# Antibody Fv mutations against a DUF465 domain-containing protein

Target, a DUF465 domain-containing protein from an Acidobacteriota bacterium: MAMSVLIGETEAREQLMASNEEFRRLAAEHQVYAEQLEKLTHRSHLSEEEKLQEITLKKKKLMLKDQMYSIVQRHRRQAEVQSR

Starting Fv, with heavy (HC) and light (LC) chains each numbered sequentially: VH: QVQLVQSGAEVKKPGSSVKVSCKASGGSSSSYAIGWVRQAPGQGLEWVGSVEPFVDETNYARKFQGRVTITADKSSNIAYMELTSLRFEDTAVYYCARIHEYYSSSKPGGTSLAMDVWGQGTTVTVSS VL: QSALTQPPSASGSPGQSVTISCTGTYNDVLNGYSVSWYQQHAGKVPKLMIFEVSKRPSGVPDRFSGSKSGNTASLTVSGLQAEDEADYYCSSINWFHDTAVFGGGTKLTVL

Modelled complex:
């Protein structure tokens, strides 16, 4: 793989936000969990239930980020094929 | 509120290893993503790598791949950076910093990241 | 060899404005979502001044502002004060990998 010939991950993400409805849905869902996590961790103390919720939210965010990353990499490969 | 406290200064010989610790305290979160940044004398800031403890996710700058190991102890909120095969050029102040995720970016799904809390730094001197 | 290029120095008189540039050497730095600026006084630890291109953390005065146009981000310090004399670093963090790059730094002198 030649890193210098692929569009960057940042550029690919921007293209997908403009053109791919599934990617936008995943991004929106990720943002919902991220906002919930921020509200939770803004507190000065977390109960045991809230600590479990924190862990759950972090795992859900990571799962969505991984799905988005997979779409980004597929898009980068497709862009390379088209440019050849 | 969150504070990062690092281990003390180290003097090492070329070819040896150093392990720097970074303890997070004073916040409500169970763990924090921690980045490591170094600064050689009279030089700028240079990225070393990071760890996200909950998912054991680490990332290393290409320059350090193979020589650095970044770990975290989730139960104590301590992150560690170990650098092996030390060279004179590794003489620097090593900082840990919390990588904070900011929400409400101008684009959907576009959160931003920044290092908002920094440790006091650990001076590592590599000399014969 | 930094992915981000900054002028090595900048200067201004008290009360003036100074702008420090930060230009990416390749396209990926253009993800302005995570462009941030750090202030470092001599012998001190870095302090976050700007995140997400243009936002200020609580406690940072509004005379510090950030912007981005194309592959160049800018930090503007208006109403210069003696305490603004420091090194300033731009940075960009990749969202997927939590990896950062830093500019080479700019030494700001208040004349």
């Amino acid at each position: 793989m030649a890193m210098s010939v692929l569009i960057g991950e940042t550029e690919a993400r921007e293209q997908l936000m403009a053109s791919n409805e599934e990617f936008r849905r995943l991004a929106a869902e990720h943002q919902v969990y991220a906002e919930q996590l921020e509200k939770l961790t803004h507190r000065s103390h977390l109960s045991e239930e809230e600590k479990l919720q924190e862990i759950t939210l972090k795992k859900k965010k990571l799962m969505l980020k991984d799905q988005m990353y997979s779409i980004v990499q597929r898009h980068r490969r497709q862009a390379e094929v088209q440019s050849r | 509120q969150v504070q990062l406290v690092q281990s003390g200064a180290e003097v090492k010989k070329p070819g040896s290893s150093v392990k720097v610790s970074c303890k997070a305290s004073g916040g409500s979160s169970s763990s924090y993503a921690i980045g490591w940044v170094r600064q050689a004398p009279g030089q700028g800031l240079e990225w070393v790598g990071s760890v996200e403890p909950f998912v054991d996710e680490t990332n290393y700058a290409r320059k350090f791949q193979g020589r650095v190991t970044i770990t975290a102890d989730k139960s104590s909120n301590i992150a560690y950076m170990e650098l092996t095969s030390l060279r004179f050029e590794d003489t620097a102040v090593y900082y840990c910093a919390r990588i904070h995720e900011y929400y409400s970016s101008s684009k959907p799904g576009g959160t931003s990241l920044a290092m908002d809390v920094w440790g006091q730094g650990t001076t590592v001197t590599v000399s014969s | 060899q930094s992915a981000l290029t900054q002028p090595p120095s900048a200067s201004g008189s008290p009360g003036q404005s100074v702008t420090i540039s930060c230009t990416g050497t390749y396209n990926d730095v253009l993800n302005g979502y995570s462009v941030s600026w750090y202030q470092q006084h001599a012998g001190k630890v870095p302090k976050l001044m700007i995140f997400e291109v243009s936002k200020r953390p609580s406690g940072v005065p509004d005379r510090f502002s950030g912007s981005k146009s194309g592959n160049t981000a800018s930090l503007t310090v208006s109403g210069l004060q003696a305490e603004d004399e420091a090194d300033y670093y731009c940075s960009s963090i990749n969202w997927f990998h939590d990896t950062a790059v830093f500019g080479g730094g700019t030494k700001l002198t208040v004349l």

All structures and binding effects here are computed predictions, not measurements.

## LC N31Y

For LC N31Y, predicted binding to the target is higher. In CDR-L1, Asn31 hydrogen-bonds to target Thr10. Tyrosine gives up that bond but lies against both Thr10 and Glu11, so broader coverage may matter more here. HC Thr111 also gains hydrogen bonds to target Arg13, while some HC contacts elsewhere fade. This variant becomes the current lead.

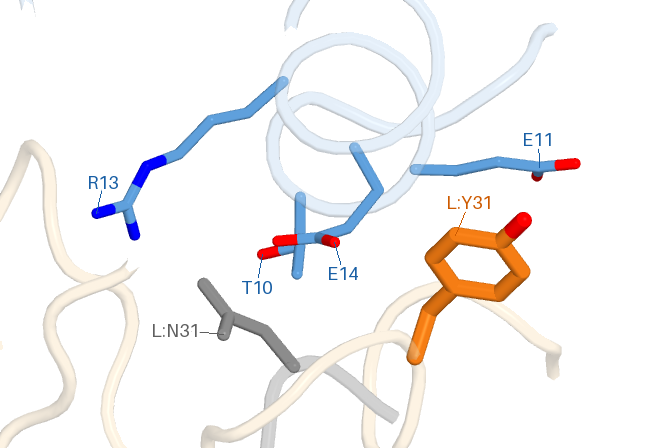
LC N31Y beside target Thr10, Glu11, Arg13 and Glu14, with the old side chain gray, the new one orange and target residues blue. The close-ups each come from a single predicted structure, whose polar contacts are dashed; a bond that most other predictions lack is treated as absent in the text.

## HC G109L + LC F96Y

Grafting HC G109L + LC F96Y onto the current lead sharply loosens its predicted grip. HC Gly109 in CDR-H3 normally bonds to target Gln31 through its backbone, while LC Phe96 in CDR-L3 nestles among target residues including Met68, Tyr69 and Val72. The variant cannot be placed reliably. Leucine's bulk or a hydroxyl in that greasy patch could be responsible.

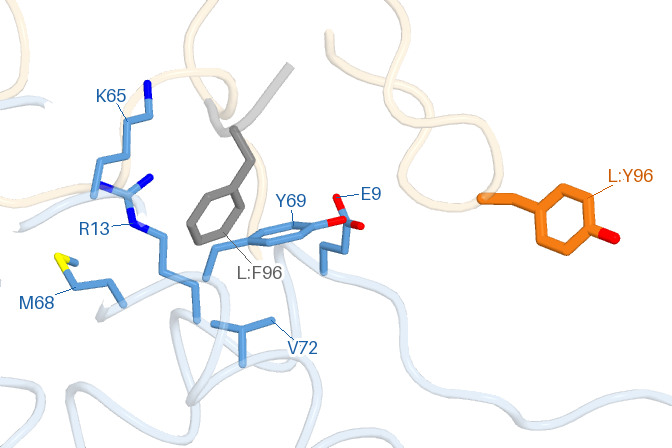
LC F96Y overlaid on the earlier pose, with target Glu9, Arg13, Lys65, Met68, Tyr69 and Val72.

## HC T111L + LC F96V

The interface after HC T111L + LC F96V is plausibly far less stable, and prediction yields no dependable complex. Leucine lacks the hydroxyl that HC Thr111, in CDR-H3, offers target Arg13. Valine stays hydrophobic but probably cannot span the patch LC Phe96 covers. Either loss might suffice.

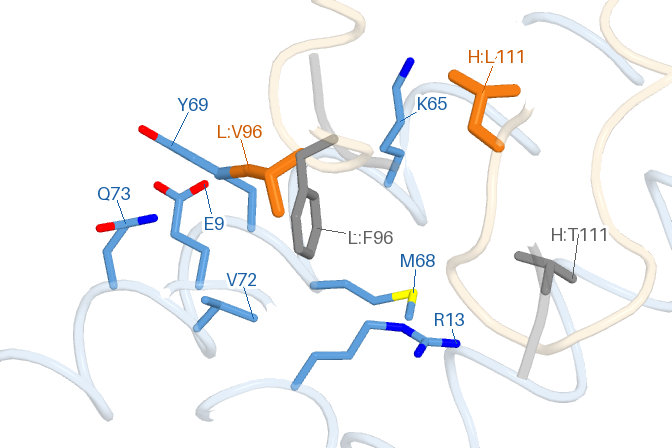
LC F96V and HC T111L, with target Glu9, Arg13, Lys65, Met68, Tyr69, Val72 and Gln73.

## HC Y103F + LC Y31W

For HC Y103F + LC Y31W, computed binding is higher. In CDR-H3, Tyr103 rests against target Gln31, Ala34 and Glu35; phenylalanine keeps these contacts and adds Glu38. LC Trp31 covers target Thr10 and Glu11 as tyrosine did, and HC Thr111 now also leans on target Gln31. The rings may fit better, though this pair cannot apportion the credit. Both mutations join the current lead.

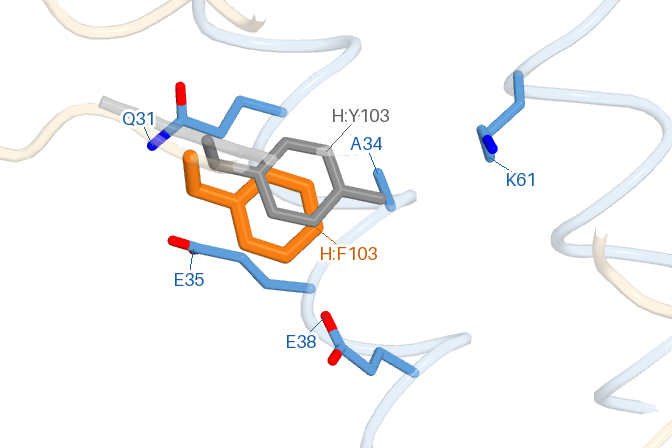
HC Y103F beside target Gln31, Ala34, Glu35, Glu38 and Lys61.

## HC G109E + HC T111D

Adding HC G109E + HC T111D greatly weakens the modelled grip. HC Gly109 and Thr111 both hydrogen-bond to target Arg13 and engage Gln31. Their replacements abandon those partners: HC Glu109 touches target Met17, and HC Asp111 forms a salt bridge with target Lys61. The new charge pair apparently cannot repay the lost bonds.

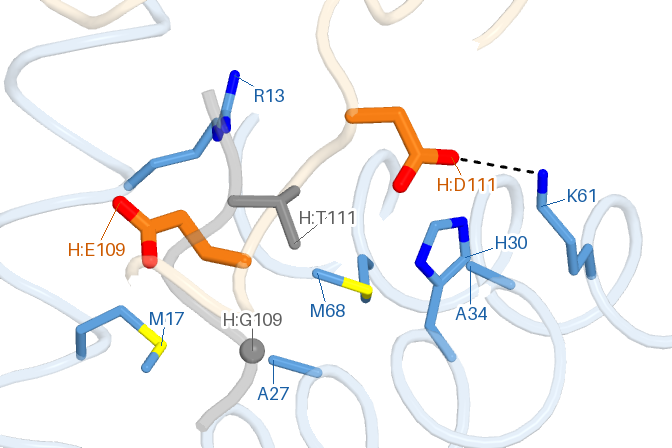
HC G109E and HC T111D, with target Arg13, Met17, Ala27, His30, Ala34, Lys61 and Met68.

## HC F103Y + HC L113Y

After HC F103Y + HC L113Y, the predicted interface is much less stable. HC Tyr103 bonds to target Lys61 but leaves Gln31 and Glu35. In CDR-H3, Leu113 has no lasting partner, whereas Tyr113 bonds to target Lys65. Meanwhile HC Thr111 loses its backbone bond to target Arg13, suggesting that the new bonds come with a poorer loop position.

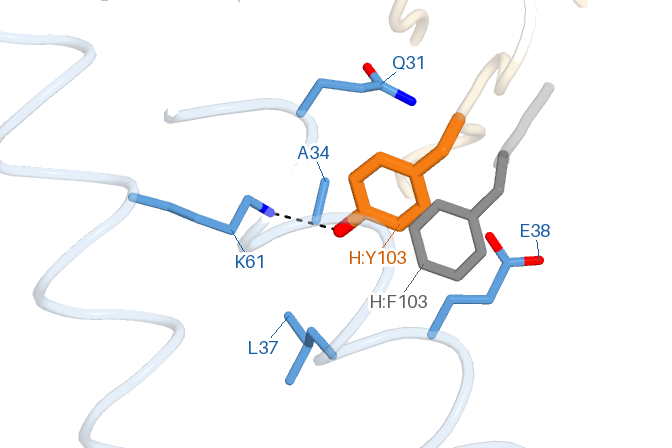
HC F103Y, with the old binder overlaid on the new pose, beside target Gln31, Ala34, Leu37, Glu38 and Lys61.

## HC F54Y + HC T111K

For HC F54Y + HC T111K, expected binding is far lower. Phe54 in CDR-H2 normally lies against target Ile55, Lys58 and Lys59. Tyrosine makes that ring more polar, while HC Lys111 would bring positive charge toward target Arg13. Both are plausible liabilities, but no trustworthy pose emerges to distinguish them.

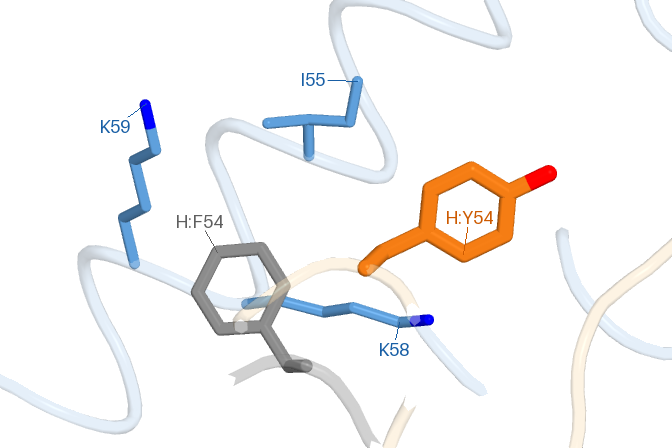
HC F54Y beside target Ile55, Lys58 and Lys59.

## HC S28T

Grafting HC S28T onto the current lead markedly loosens its predicted hold. Ser28 in CDR-H1 only grazes target Thr41. Threonine bonds to that residue's backbone and also contacts His42 and Arg43, while HC Thr111 slips off target Gln31. The local contacts look richer and do not explain so large a drop.

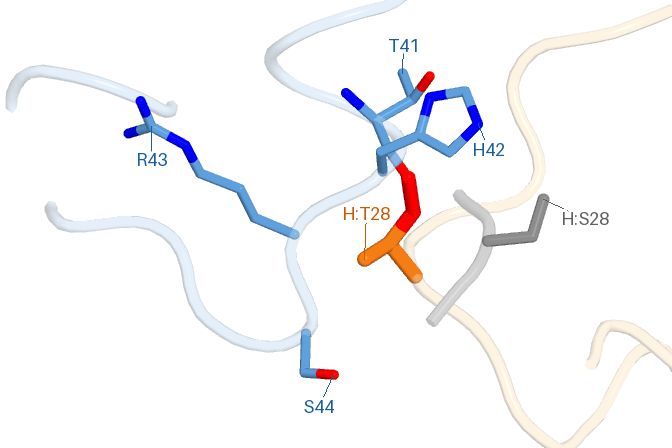
HC S28T beside target Thr41, His42, Arg43 and Ser44.

## HC T111D

The modelled interface after HC T111D is plausibly far less stable. Threonine engages target Arg13 and Gln31, but aspartate holds neither, and HC Gly109 loses its bond to Gln31 too. HC Glu52 gains a salt bridge to target Lys58 without rescuing the variant. Although an acid near arginine sounds attractive, this spot seems to prefer threonine's compact, neutral side chain.

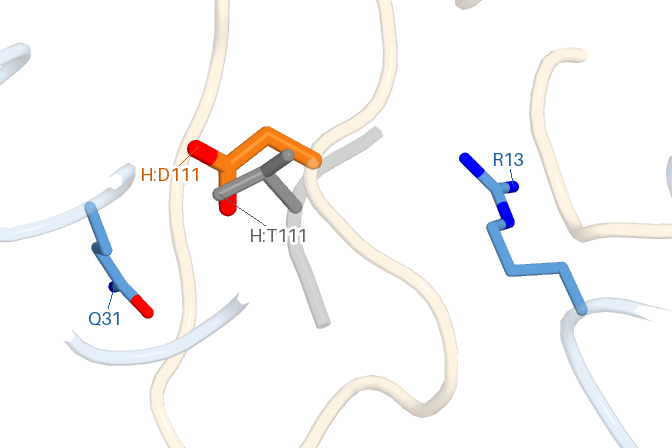
HC T111D beside target Arg13 and Gln31.

## HC S104Q

For HC S104Q, predicted binding is much lower, with no reliable docking arrangement. Ser104 in CDR-H3 bonds to target Gln31 through its backbone. Glutamine could in principle keep that bond, so its longer side chain may instead crowd the helix or reshape the loop.

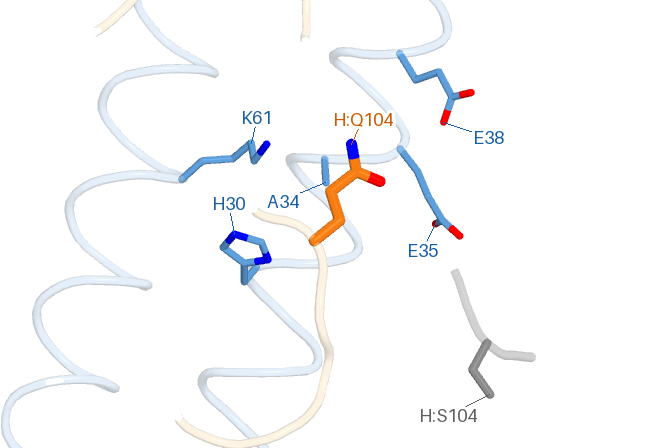
HC S104Q overlaid on the earlier pose, with target His30, Ala34, Glu35, Glu38 and Lys61.

## HC F103D + LC H97F

Introducing HC F103D + LC H97F severely weakens the computed grip and leaves the pose unresolved. Aspartate replaces the HC ring with negative charge near target Glu35 and Glu38, probably inviting repulsion. In CDR-L3, phenylalanine cannot reproduce the hydrogen bonds from His97 to target Glu9 and Tyr69. Their separate costs are unknown.

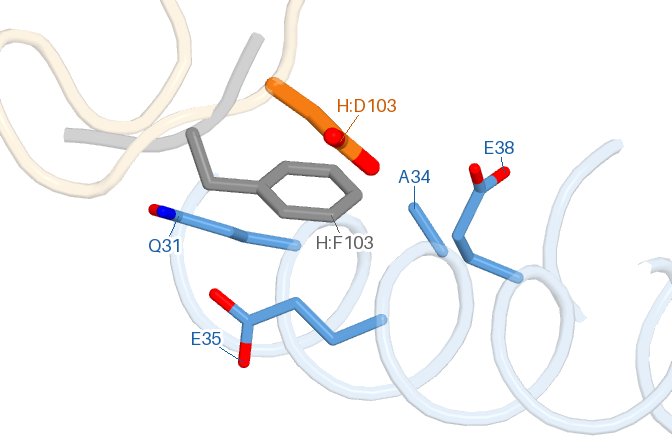
HC F103D beside target Gln31, Ala34, Glu35 and Glu38.

## HC G109E

After HC G109E alone, the interface is predicted to be far less stable, and no convincing complex forms. Glycine lets the backbone bond to target Arg13 and Gln31, probably through a close approach or tight turn that glutamate cannot manage. Each half of HC G109E + HC T111D thus fares badly by itself.

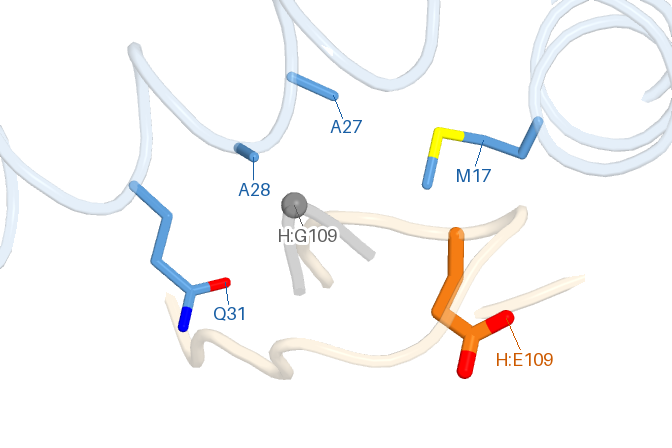
HC G109E overlaid on the earlier pose, with target Met17, Ala27, Ala28 and Gln31.

## HC S29G + HC G109S

For HC S29G + HC G109S, modelled binding is far lower, and the placement is uncertain. Glycine removes the CDR-H1 side chain resting on target Thr41. Serine adds little bulk at HC 109, so the result fits a strict need for glycine there, although the accompanying mutation prevents a firm conclusion.

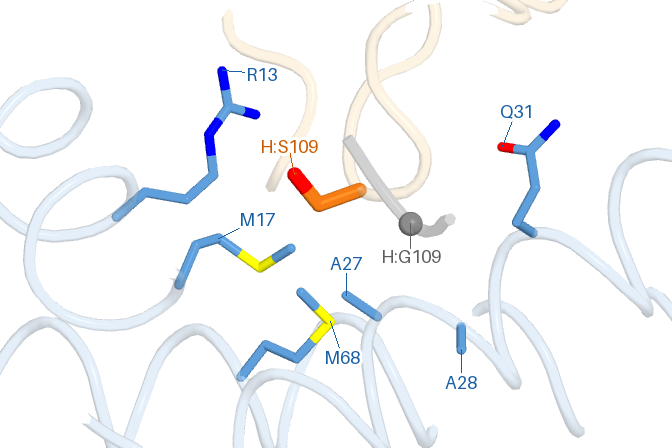
HC G109S beside target Arg13, Met17, Ala27, Ala28, Gln31 and Met68.

## HC F54L + LC Y33I

Grafting HC F54L + LC Y33I onto the current lead loosens its predicted grip. HC Leu54 retains target Ile55 and Lys58, trading Lys59 for Glu54. In CDR-L1, Tyr33 brushes target Arg13 and Met17, whereas isoleucine makes no lasting contact. HC Thr111 also releases target Arg13 and Gln31, which may matter more than either local change.

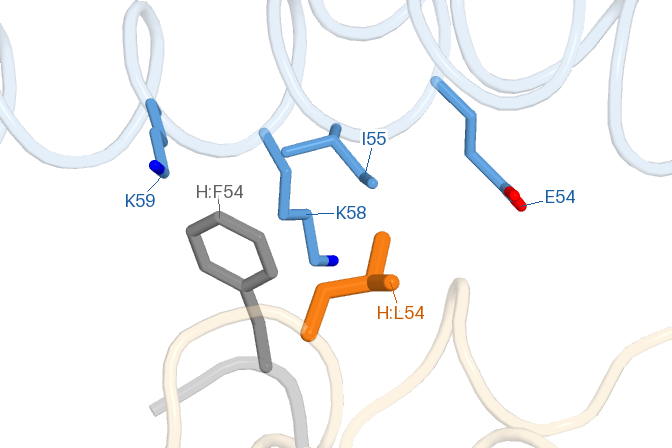
HC F54L beside target Glu54, Ile55, Lys58 and Lys59.

## HC F103Y

The computed interface after HC F103Y is plausibly much less stable. Tyrosine keeps target Gln31 and Ala34 but loses Glu35 and Glu38, and HC Thr111 no longer rests on Gln31. The hydroxyl probably shifts the ring. This reversal isolates a benefit of HC Phe103, at least with LC Trp31 present.

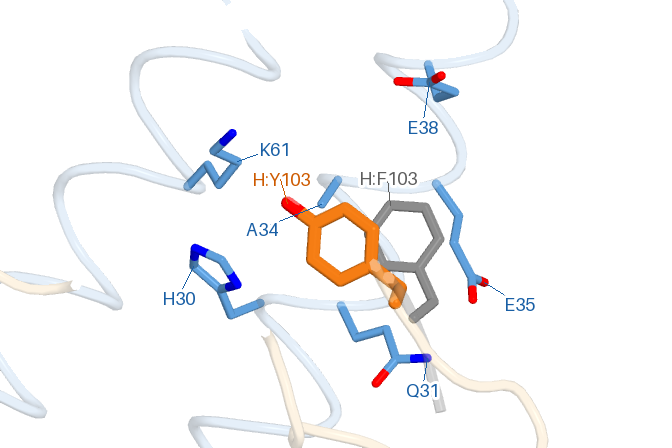
HC F103Y beside target His30, Gln31, Ala34, Glu35, Glu38 and Lys61.

## HC S31G + LC D28L

For HC S31G + LC D28L, expected binding is far lower. Asp28 in CDR-L1 hydrogen-bonds to the backbone of target Glu9, Thr10 and Glu11 and to Thr10's side chain, apparently capping the helix's start. Leucine loses all of this, and LC Trp31 leaves Thr10. In CDR-H1, Ser31 contacts target Thr41, while glycine merely skims Lys58. The lost cap is the likelier, though unisolated, cause.

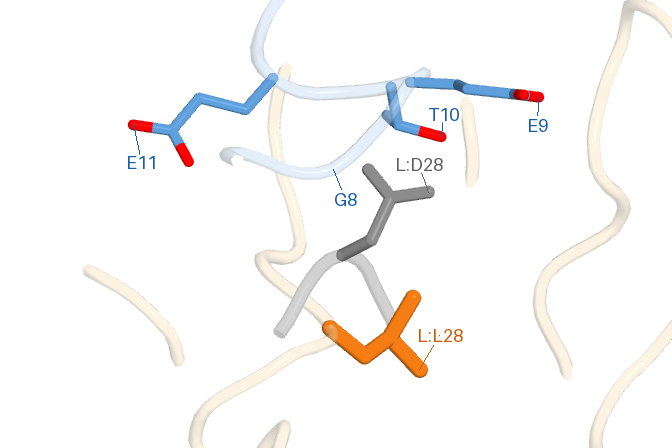
LC D28L beside target Gly8, Glu9, Thr10 and Glu11.

## HC G27V + HC F54Y

Adding HC G27V + HC F54Y greatly loosens the predicted hold. Gly27 in CDR-H1 lightly meets the target from Thr41 to Ser44, but valine finds no steady partner. HC Tyr54 keeps target Lys58 while losing Ile55 and Lys59, and HC Gly109 loses its bond to target Arg13. Either mutation could be shifting the heavy chain.

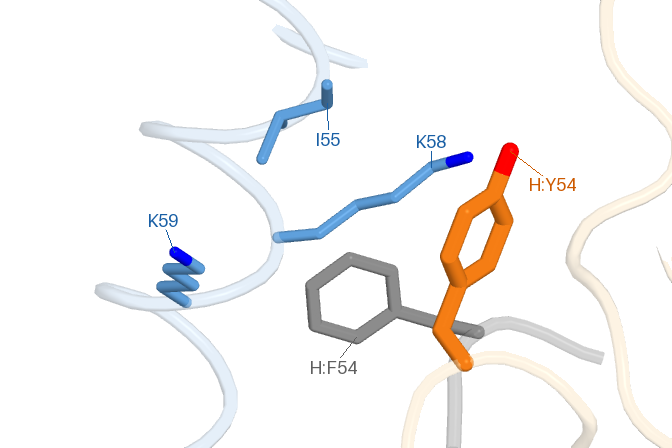
HC F54Y beside target Ile55, Lys58 and Lys59.

## What this target wants from a binder

The best design carries HC Y103F + LC N31W, the latter reached through tyrosine. Its predicted binding is far better than the starting Fv's, although confidence in the modelled interface is only moderate.

Final sequence: VH: QVQLVQSGAEVKKPGSSVKVSCKASGGSSSSYAIGWVRQAPGQGLEWVGSVEPFVDETNYARKFQGRVTITADKSSNIAYMELTSLRFEDTAVYYCARIHEYFSSSKPGGTSLAMDVWGQGTTVTVSS VL: QSALTQPPSASGSPGQSVTISCTGTYNDVLWGYSVSWYQQHAGKVPKLMIFEVSKRPSGVPDRFSGSKSGNTASLTVSGLQAEDEADYYCSSINWFHDTAVFGGGTKLTVL

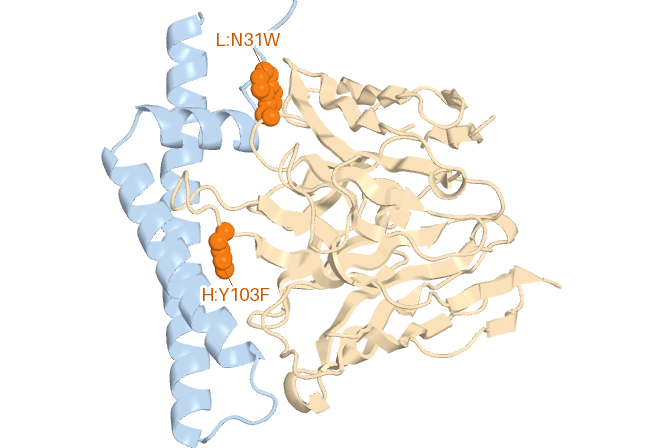
The final complex, with the target pale blue, the binder pale orange and side chains that differ from the start shown as orange spheres.

On the light chain, the predictions favor a large aromatic at position 31 over target Thr10 and Glu11, beside LC Asp28 and its backbone-binding carboxylate. LC Trp95, never varied, and Phe96 cover the surface around target Arg13, Lys65 and Met68. LC Asn94 and His97 supply polar bonds to target Glu9.

On the heavy chain, they favor a hydroxyl-free ring at 103 along the target helix from Gln31 to Glu38. Small HC residues Ser104, Gly109 and Thr111 maintain the hydrogen bonds to target Gln31 and Arg13. HC Glu101 pairs with target Lys61, and HC Phe54 covers target Ile55, Lys58 and Lys59. Support for keeping HC Phe54 and LC Asp28, Phe96 and His97 comes only from paired mutations.

The predictions argue against added bulk or charge at HC 104, 109 and 111, and against tyrosine at HC 103 or threonine at HC 28. New hydrogen bonds or salt bridges elsewhere repeatedly fail to compensate when CDR-H3 loses contact with target Arg13 or Gln31.